# Mutating a minibinder against a bacterial transcriptional repressor

The surface covered by the binder was mostly helical, with exposed tyrosines and a proline at its centre, charged side chains around them, and strands along one edge. It belonged to a transcriptional repressor from Pseudomonadota.

Target sequence: MQLTANQQRVLDTLERAGGPLSAYALLDRLREQGFSAPTQVYRALERLAGQGLVHRLETLNAYVTCTHPNECRHGMTAFAICDNCGHIDEFVDIDLGRCLGHWMKNNAFSMRDSTIELRGRCANCASQPQAAAS

Starting minibinder, 90 residues: SSKAEQEAEIKARLSEGPPMSPAERLRNFKILLERAKRLRSYDALFYGMDNFMPSSLRSRAHRMIMQALREQDAEGGDTEEEEEEQEEEQ

Co-folded model of the target and the binder:
């Protein structure tokens, strides 16, 4: 798999961020590297998503790198998003995938794509006192 | 009117008006997409999609813009990403 320079720059920027970035946050960070318009970022993101290297998170309108590229074919990918610190756990669940697959078969539903996003607090944030209360 | 002025109109039209049904929003978006195709510039649509389209329609709007870009690329063969891809592969 071979990426263009622009595709690589977008992927590297997402990896360095360690968290989700919107297309506009990416554009702002990439201006020094020849990006001038959001269309350039969206083109790169579309190609990276099609290759399974990034995921679009609908609830955040943002993108993250994929951490389980080899597991997607055996299950359903989901994301747990911490509302407090912004941490995102990507996980693949075979039982969830099987359950949805049975429903789709029983209803003749042809899925094109899916996104499963959980919102809440991660274990670390749930175990900490609220900063505003202190 | 200039390209910049037409792009500003696209942004304004996506942000304007009283509450619209999902069908009305999609119809309005399709009209603005045809304007963007004539301009060969989709930046205002991406901006409007991200800032003014409800989340229930955002994925569909995104797909429509990307399909238009793919059709444009097939017609002309000249995009910044395609040109850069050719350079990097040499």
């Amino acid at each position: 798999m071979q990426l263009t320079a622009n595709q690589q720059r977008v992927l590297d920027t997402l990896e360095r961020a360690g968290g989700p970035l919107s297309a506009y946050a990416l554009l702002d960070r990439l201006r020094e590297q020849g990006f001038s318009a959001p269309t350039q970022v969206y083109r790169a993101l579309e190609r990276l998503a099609g290759q399974g290297l990034v995921h679009r998170l609908e609830t955040l309108n943002a993108y993250v790198t994929c951490t389980h590229p080899n597991e997607c074919r055996h299950g359903m990918t989901a994301f747990a998003i911490c509302d407090n610190c912004g941490h995102i756990d990507e996980f693949v669940d075979i039982d969830l995938g099987r359950c949805l697959g049975h429903w789709m078969k029983n209803n003749a539903f042809s899925m094109r794509d899916s996104t499963i996003e959980l919102r809440g607090r991660c274990a670390n944030c749930a175990s900490q006192p609220q900063a505003a209360a202190s | 009117s200039s390209k910049a002025e037409q792009e500003a109109e696209i942004k304004a039209r996506l942000s304007e008006g009283p509450p619209m049904s999902p069908a009305e929003r999609l119809r309005n978006f399709k009209i603005l997409l045809e304007r963007a195709k004539r301009l060969r510039s989709y930046d205002a649509l991406f901006y409007g999609m991200d800032n003014f389209m409800p989340s229930s329609l955002r994925s569909r709007a995104h797909r429509m813009i990307m399909q238009a870009l793919r059709e444009q690329d097939a017609e002309g063969g000249d995009t910044e990403e395609e040109e850069e891809e050719q350079e990097e592969e040499q």

The binder met this surface mainly through helices 3 and 4. Helix 3 lay against target Tyr24, Pro38, Thr39 and Tyr42, while helix 4 also covered that Tyr42 and reached target Arg43, Glu46 and Arg56. The acidic helix 5 touched only target Ala5.

All structures and outcomes described here were computed, not measured. Each candidate was made from the best design so far, called the reference, and compared with it.

## D50E

Binder Asp50, in helix 3, rested on target Tyr24 and hydrogen-bonded to target Tyr42 and Asn61. The D50E variant, set against the starting design, was predicted to be a stronger binder and became the reference.

Glutamate kept the same partners, and its extra methylene may have let the carboxylate reach them with less strain. In helix 5, Glu85 also met target Asn6, and Glu88 formed a salt bridge with target Arg9.

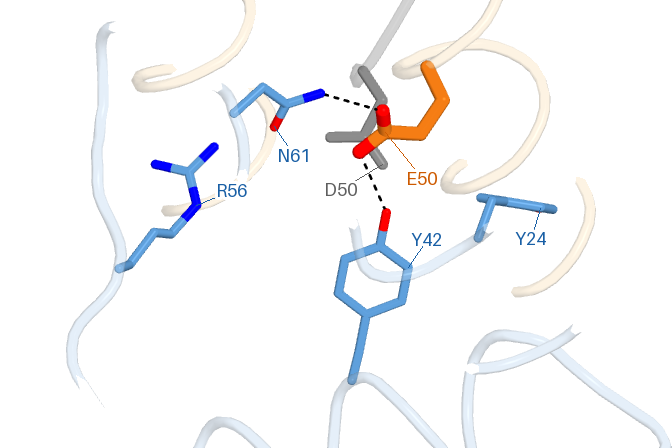
D50E, with the old side chain in gray, the new one in orange, and target Tyr24, Tyr42, Arg56 and Asn61 in blue. In every panel, a dashed line is a polar contact in that particular model; the description keeps to bonds found in a majority of the models.

## E50L

Leucine replaced binder Glu50, the hydrogen-bonding partner of target Tyr42 and Asn61. The predicted affinity came out far behind that of the reference.

Leu50 still touched target Tyr24, but the binder shifted and its Met49 left target Tyr42. A hydrocarbon side chain cannot make the hydrogen bonds that probably held helix 3 in place.

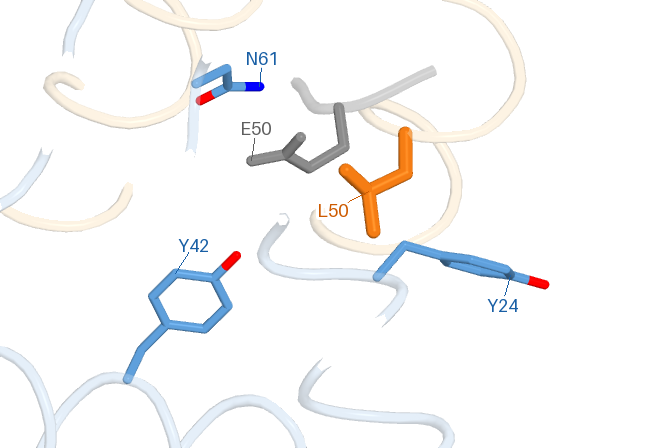
E50L beside target Tyr24, Tyr42 and Asn61.

## F46L

Binder Phe46, in helix 3, lay against target Pro38, Thr39 and Tyr42. The F46L variant was modelled as a weaker binder than the reference.

Leucine retained target Pro38 and Tyr42 but lost Thr39, as did binder Leu69. New backbone hydrogen bonds to that threonine apparently did not compensate for the missing ring.

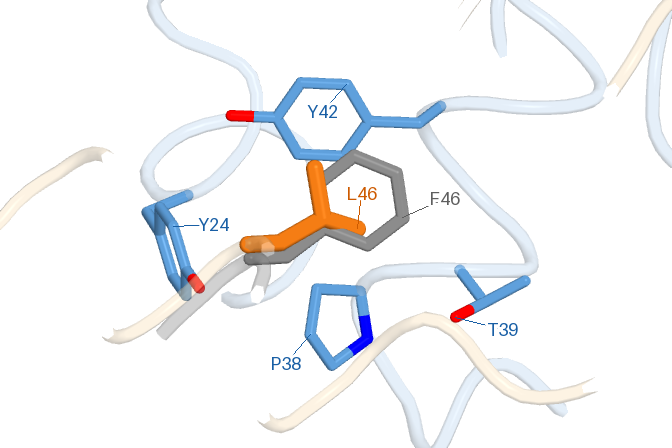
F46L among target Tyr24, Pro38, Thr39 and Tyr42.

## R70E

This mutation reversed the charge of binder Arg70, which formed a salt bridge from helix 4 to target Glu46. Computed binding was essentially unaltered, and arginine stayed.

Glu70 put a negative charge near target Glu46, and the binder shifted. Exposed salt bridges often contribute little because water competes for both partners, which may have been the case here.

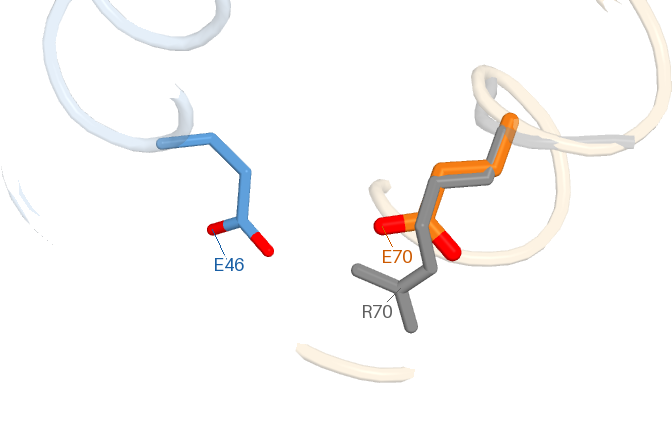
R70E opposite target Glu46.

## E50Q

Binder Glu50, in contact with target Tyr24, Tyr42 and Asn61, was exchanged for its amide counterpart. The sequence containing E50Q was predicted to bind more loosely.

Glutamine preserved both the packing and the hydrogen bonds. Since the two side chains are nearly the same size, the negative charge probably mattered, perhaps by making those bonds stronger.

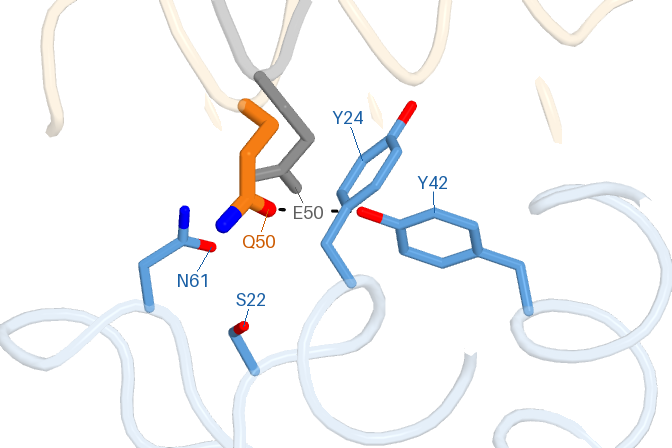
E50Q with target Ser22, Tyr24, Tyr42 and Asn61.

## Q72E

Binder Gln72, in helix 4, only grazed target Arg43. Set against the reference, the Q72E variant was an equivalent binder in the prediction and was not kept.

Glu72 did form a salt bridge with target Arg43. That arginine had binder Asp73 as a partner from the start, so another acid may have had little to add.

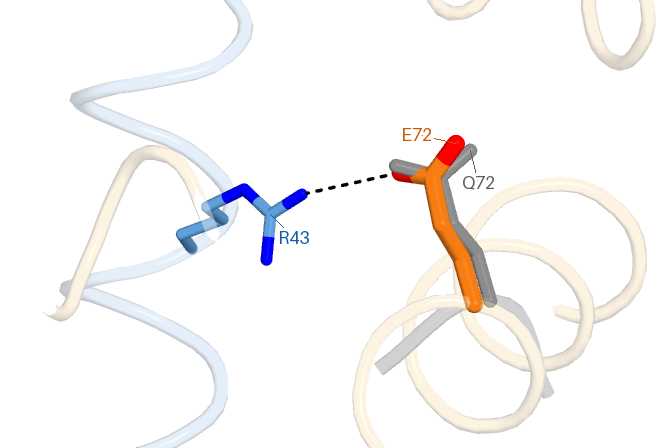
Q72E next to target Arg43.

## E50R

Arginine took the place of binder Glu50 amid target Tyr24, Tyr42 and Asn61. The expected affinity fell far behind that of the reference.

The binder could not be placed reliably, so its new contacts were unknown. A longer, positive side chain that donates hydrogen bonds was probably a poor match for a site that suited a carboxylate.

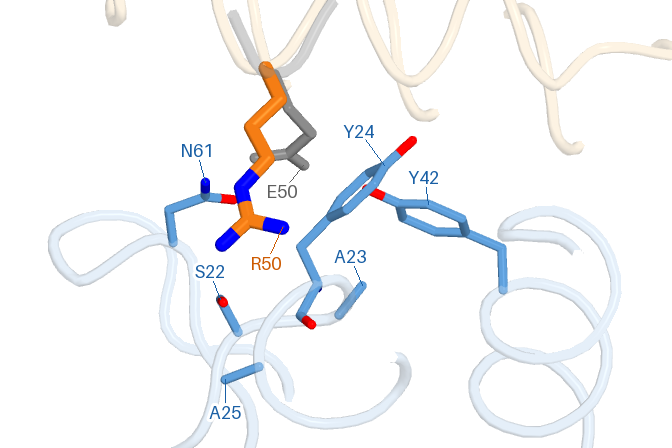
E50R laid onto the reference pose, near target Ser22, Tyr24, Tyr42 and Asn61.

## M66A

Binder Met66 extended from helix 4 across target Tyr42 and Glu46. The M66A variant was predicted to be a much weaker binder than the reference.

Alanine scarcely reached target Glu46 and lost Tyr42 altogether. Binder Met49 and Leu69 also came away from target Tyr42 and Thr39, respectively, suggesting that the gap loosened the surrounding packing.

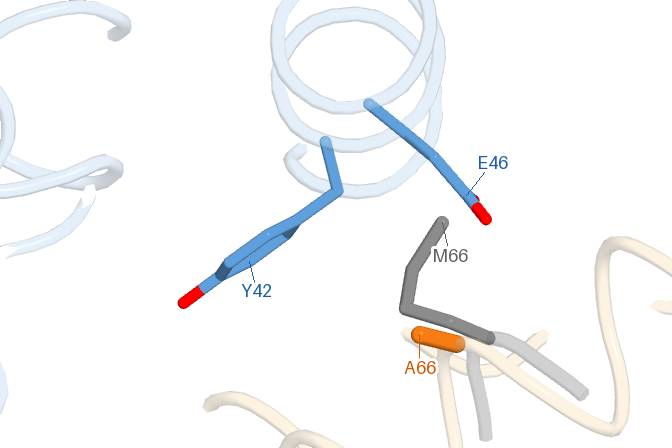
M66A facing target Tyr42 and Glu46.

## H62L

Binder His62, in helix 4, sat against target Tyr42 and Arg56 and, in the reference, hydrogen-bonded to target Tyr63. The computation for H62L gave tighter binding, and D50E/H62L became the reference.

Leucine kept the packing without the hydrogen bond. It is cheaper to remove from water than histidine, which may have suited this spot beside an aromatic ring. New hydrogen bonds from binder Ser59 to target Arg56 and from binder Glu84 to target Asn6 may also have helped.

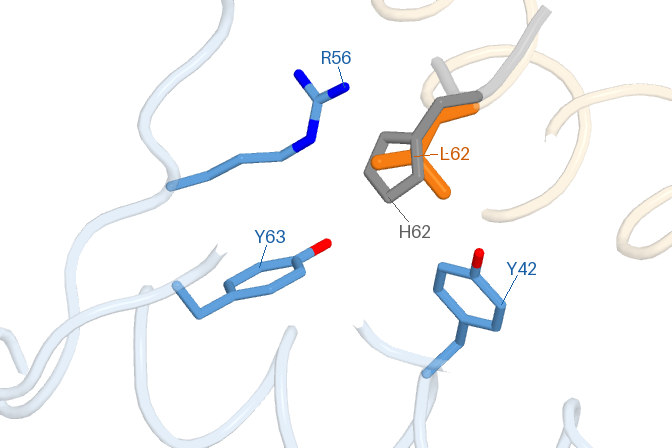
H62L among target Tyr42, Arg56 and Tyr63.

## F46K

Lysine replaced binder Phe46 on the patch formed by target Pro38, Thr39 and Tyr42. The sequence containing F46K was predicted to bind far more loosely.

No dependable arrangement of the complex emerged. The likely cost was twofold: the ring was gone, and a charge that prefers water faced a largely nonpolar surface.

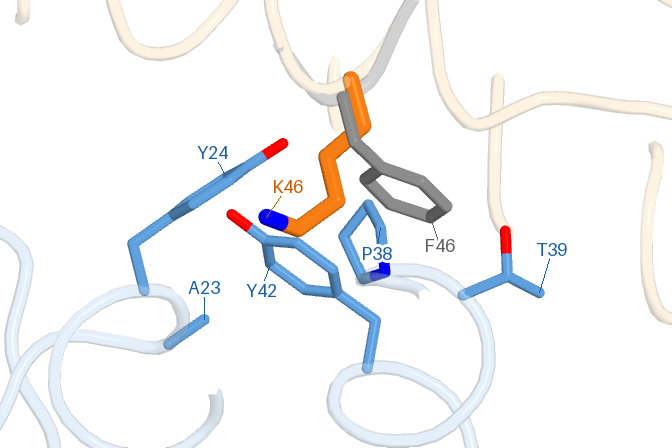
F46K superimposed on the reference pose, with target Tyr24, Pro38, Thr39 and Tyr42.

## Y42L

The binder had its own Tyr42, in helix 3, which made only glancing contact with target Thr39. Set against the reference, the Y42L variant was modelled as an equivalent binder and was not adopted.

Leucine touched the threonine just as lightly, so the position probably lay too far toward the rim to matter much.

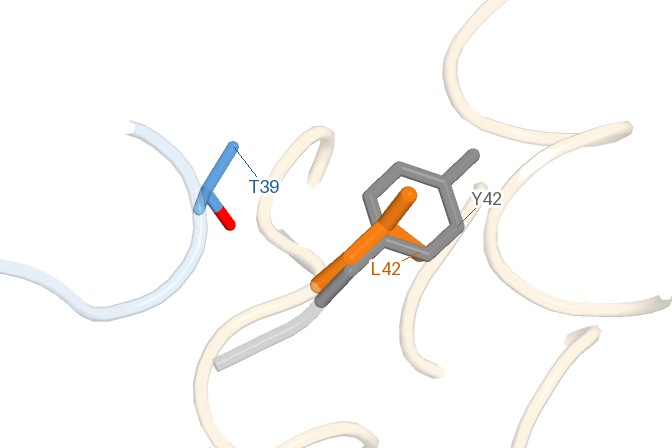
Binder mutation Y42L near target Thr39.

## F46I

Isoleucine was substituted for binder Phe46, which covered target Pro38, Thr39 and Tyr42. The computed affinity came out far behind that of the reference.

Ile46 touched all of these and target Tyr24 as well. However, binder Asp43 lost its hydrogen bond to the backbone of target Thr39, and the backbone of binder Tyr47 lost its bond to target Tyr24. Isoleucine branches close to the main chain and may have disturbed the seating of helix 3.

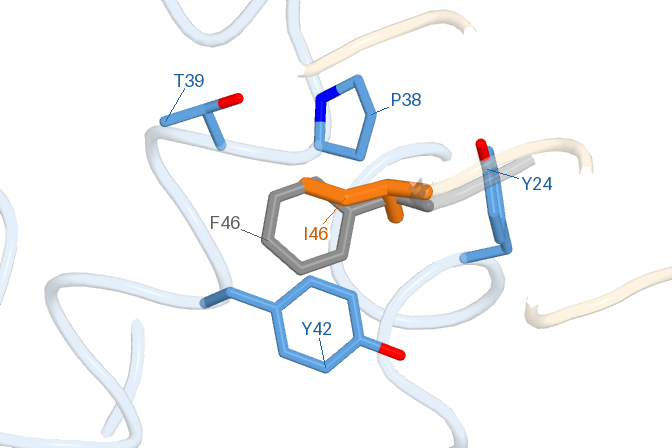
F46I against target Tyr24, Pro38, Thr39 and Tyr42.

## E83I

Binder Glu83, in helix 5, had no lasting contact with the target. The E83I variant was a stronger binder than the reference in the prediction, so D50E/H62L/E83I was carried forward.

Ile83 leaned on target Arg43, binder Glu80 gained a salt bridge to target Arg47, and binder Glu87 met target Gln40. The aliphatic stretch of an arginine can support nonpolar packing, and such a foothold may have settled the helix where its acids could find partners.

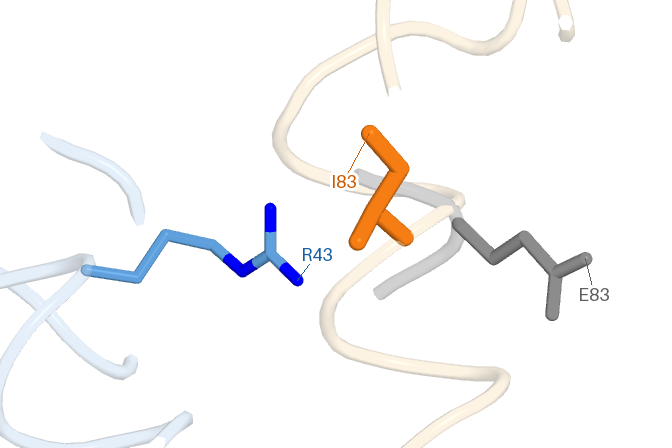
E83I alongside target Arg43.

## Y42L again

In the new reference, binder Tyr42 still only brushed target Thr39, and leucine was tried once more. Computed binding was about the same, and tyrosine remained.

Leu42 was again marginal to the interface. As in the earlier candidate, binder Leu69 picked up contact with target Arg43, to no evident benefit.

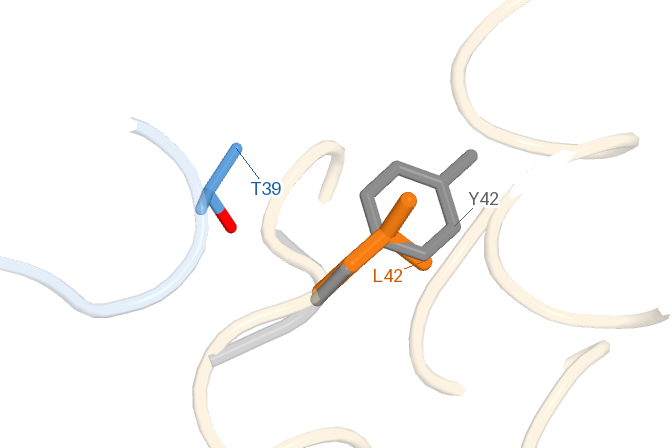
Binder mutation Y42L beside target Thr39.

## Y42F

This mutation removed the hydroxyl of binder Tyr42, at the fringe of target Thr39. The sequence containing Y42F was predicted to bind with unchanged tightness and was set aside.

Phenylalanine made the same faint contact. Together with the leucine candidates, this suggested that neither hydroxyl nor ring was needed.

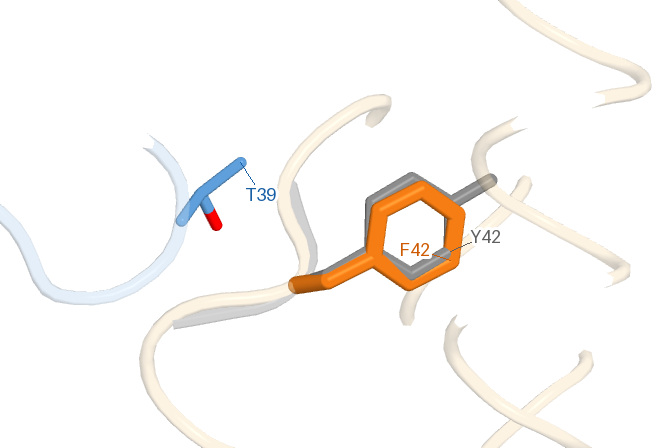
Binder mutation Y42F near target Thr39.

## R70F

Phenylalanine replaced binder Arg70, the salt-bridge partner of target Glu46. Set against the reference, the R70F variant was predicted to be an equivalent binder and was not retained.

The ring lay on target Glu46 and Arg47. This packing may have offset the lost bridge, although the similar result for R70E pointed more simply to an undemanding position.

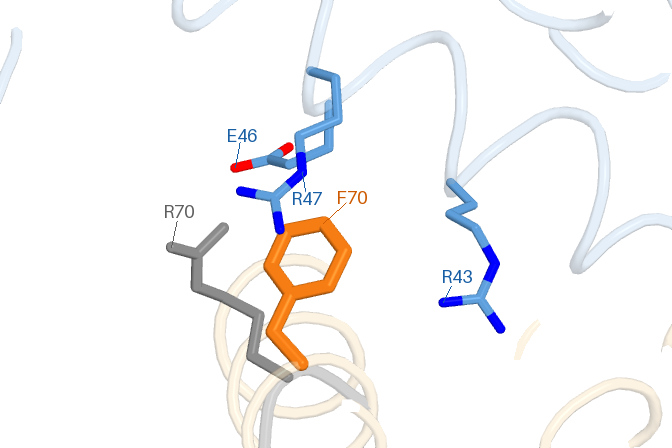
R70F with target Arg43, Glu46 and Arg47.

## F46N

Binder Phe46, seated on target Pro38, Thr39 and Tyr42, was changed to asparagine. The modelled affinity trailed that of the reference by a wide margin.

The binder's placement was too uncertain to assign contacts. A small polar amide presumably could not supply the broad nonpolar face of phenylalanine.

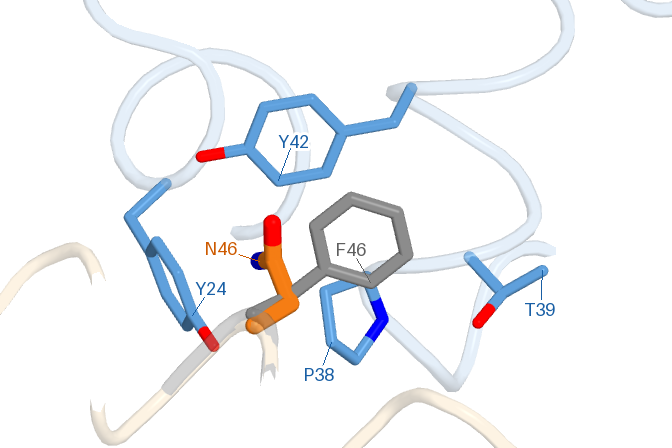
F46N overlaid on the reference pose, with target Tyr24, Pro38, Thr39 and Tyr42.

## L62P

Binder Leu62 pressed against target Tyr42 and Arg56 from within helix 4. The L62P variant was expected to be a far weaker binder than the reference.

Proline kept only target Arg56, and the backbone hydrogen bonds linking helix 3 to target Thr39 and Tyr24 disappeared. Proline is short and lacks a backbone amide hydrogen, so it probably distorted helix 4 as well as uncovering target Tyr42.

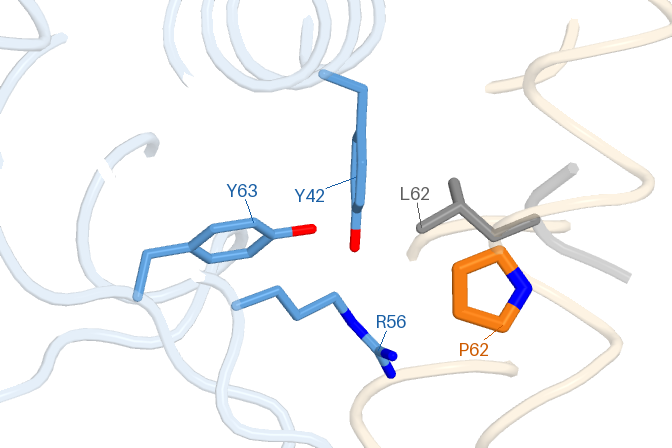
L62P among target Tyr42, Arg56 and Tyr63.

## M66Q

Glutamine replaced binder Met66 over target Tyr42 and Glu46. The computation gave essentially unaltered binding, and methionine stayed.

Gln66 still lay against target Glu46 and hydrogen-bonded to the backbone of target Tyr42. Read beside M66A, this suggested that the position needed reach, and that a polar contact could stand in for some nonpolar packing.

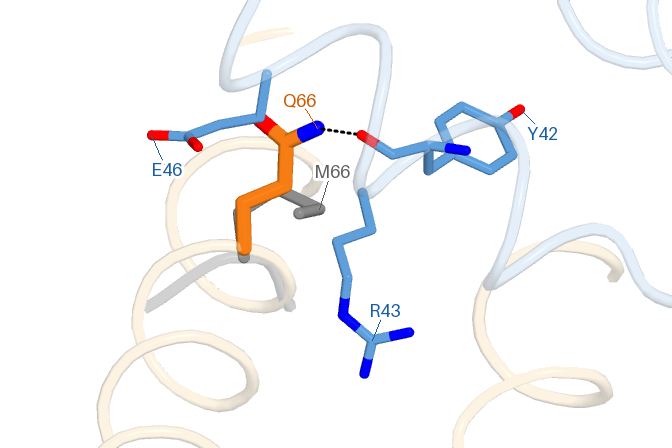
M66Q facing target Tyr42, Arg43 and Glu46.

## The final design

The best design was D50E/H62L/E83I. Its predicted binding was far better than that of the start, and its interface was modelled with confidence.

Final sequence: SSKAEQEAEIKARLSEGPPMSPAERLRNFKILLERAKRLRSYDALFYGMENFMPSSLRSRALRMIMQALREQDAEGGDTEEEIEEQEEEQ

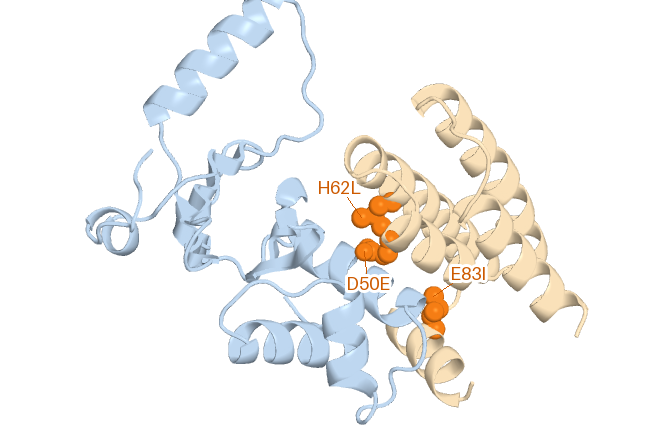
The whole final complex, with the target pale blue, the binder pale orange, and the D50E/H62L/E83I side chains as orange spheres.

## What this target wants from a binder

The predictions favored a binder that surrounded target Tyr42 with positions 46, 50, 62 and 66. Position 46 did best with phenylalanine, its flat ring also covering target Pro38 and Thr39. Position 50 preferred the length and charge of glutamate for hydrogen bonding to target Tyr42 and Asn61. Position 62 suited a nonpolar helix former, leucine, and position 66 called for a long side chain, either methionine or glutamine.

Farther out, the predictions favored isoleucine at binder position 83, against target Arg43, with nearby acids pairing with target Arg9, Arg43 and Arg47. Binder positions 42, 70 and 72 were indifferent to the mutations tried, even when a salt bridge was made or broken.

The changes to avoid, by these predictions, were aliphatic or polar replacements at binder position 46, neutral or positive residues at 50, proline at 62, and truncation to alanine at 66.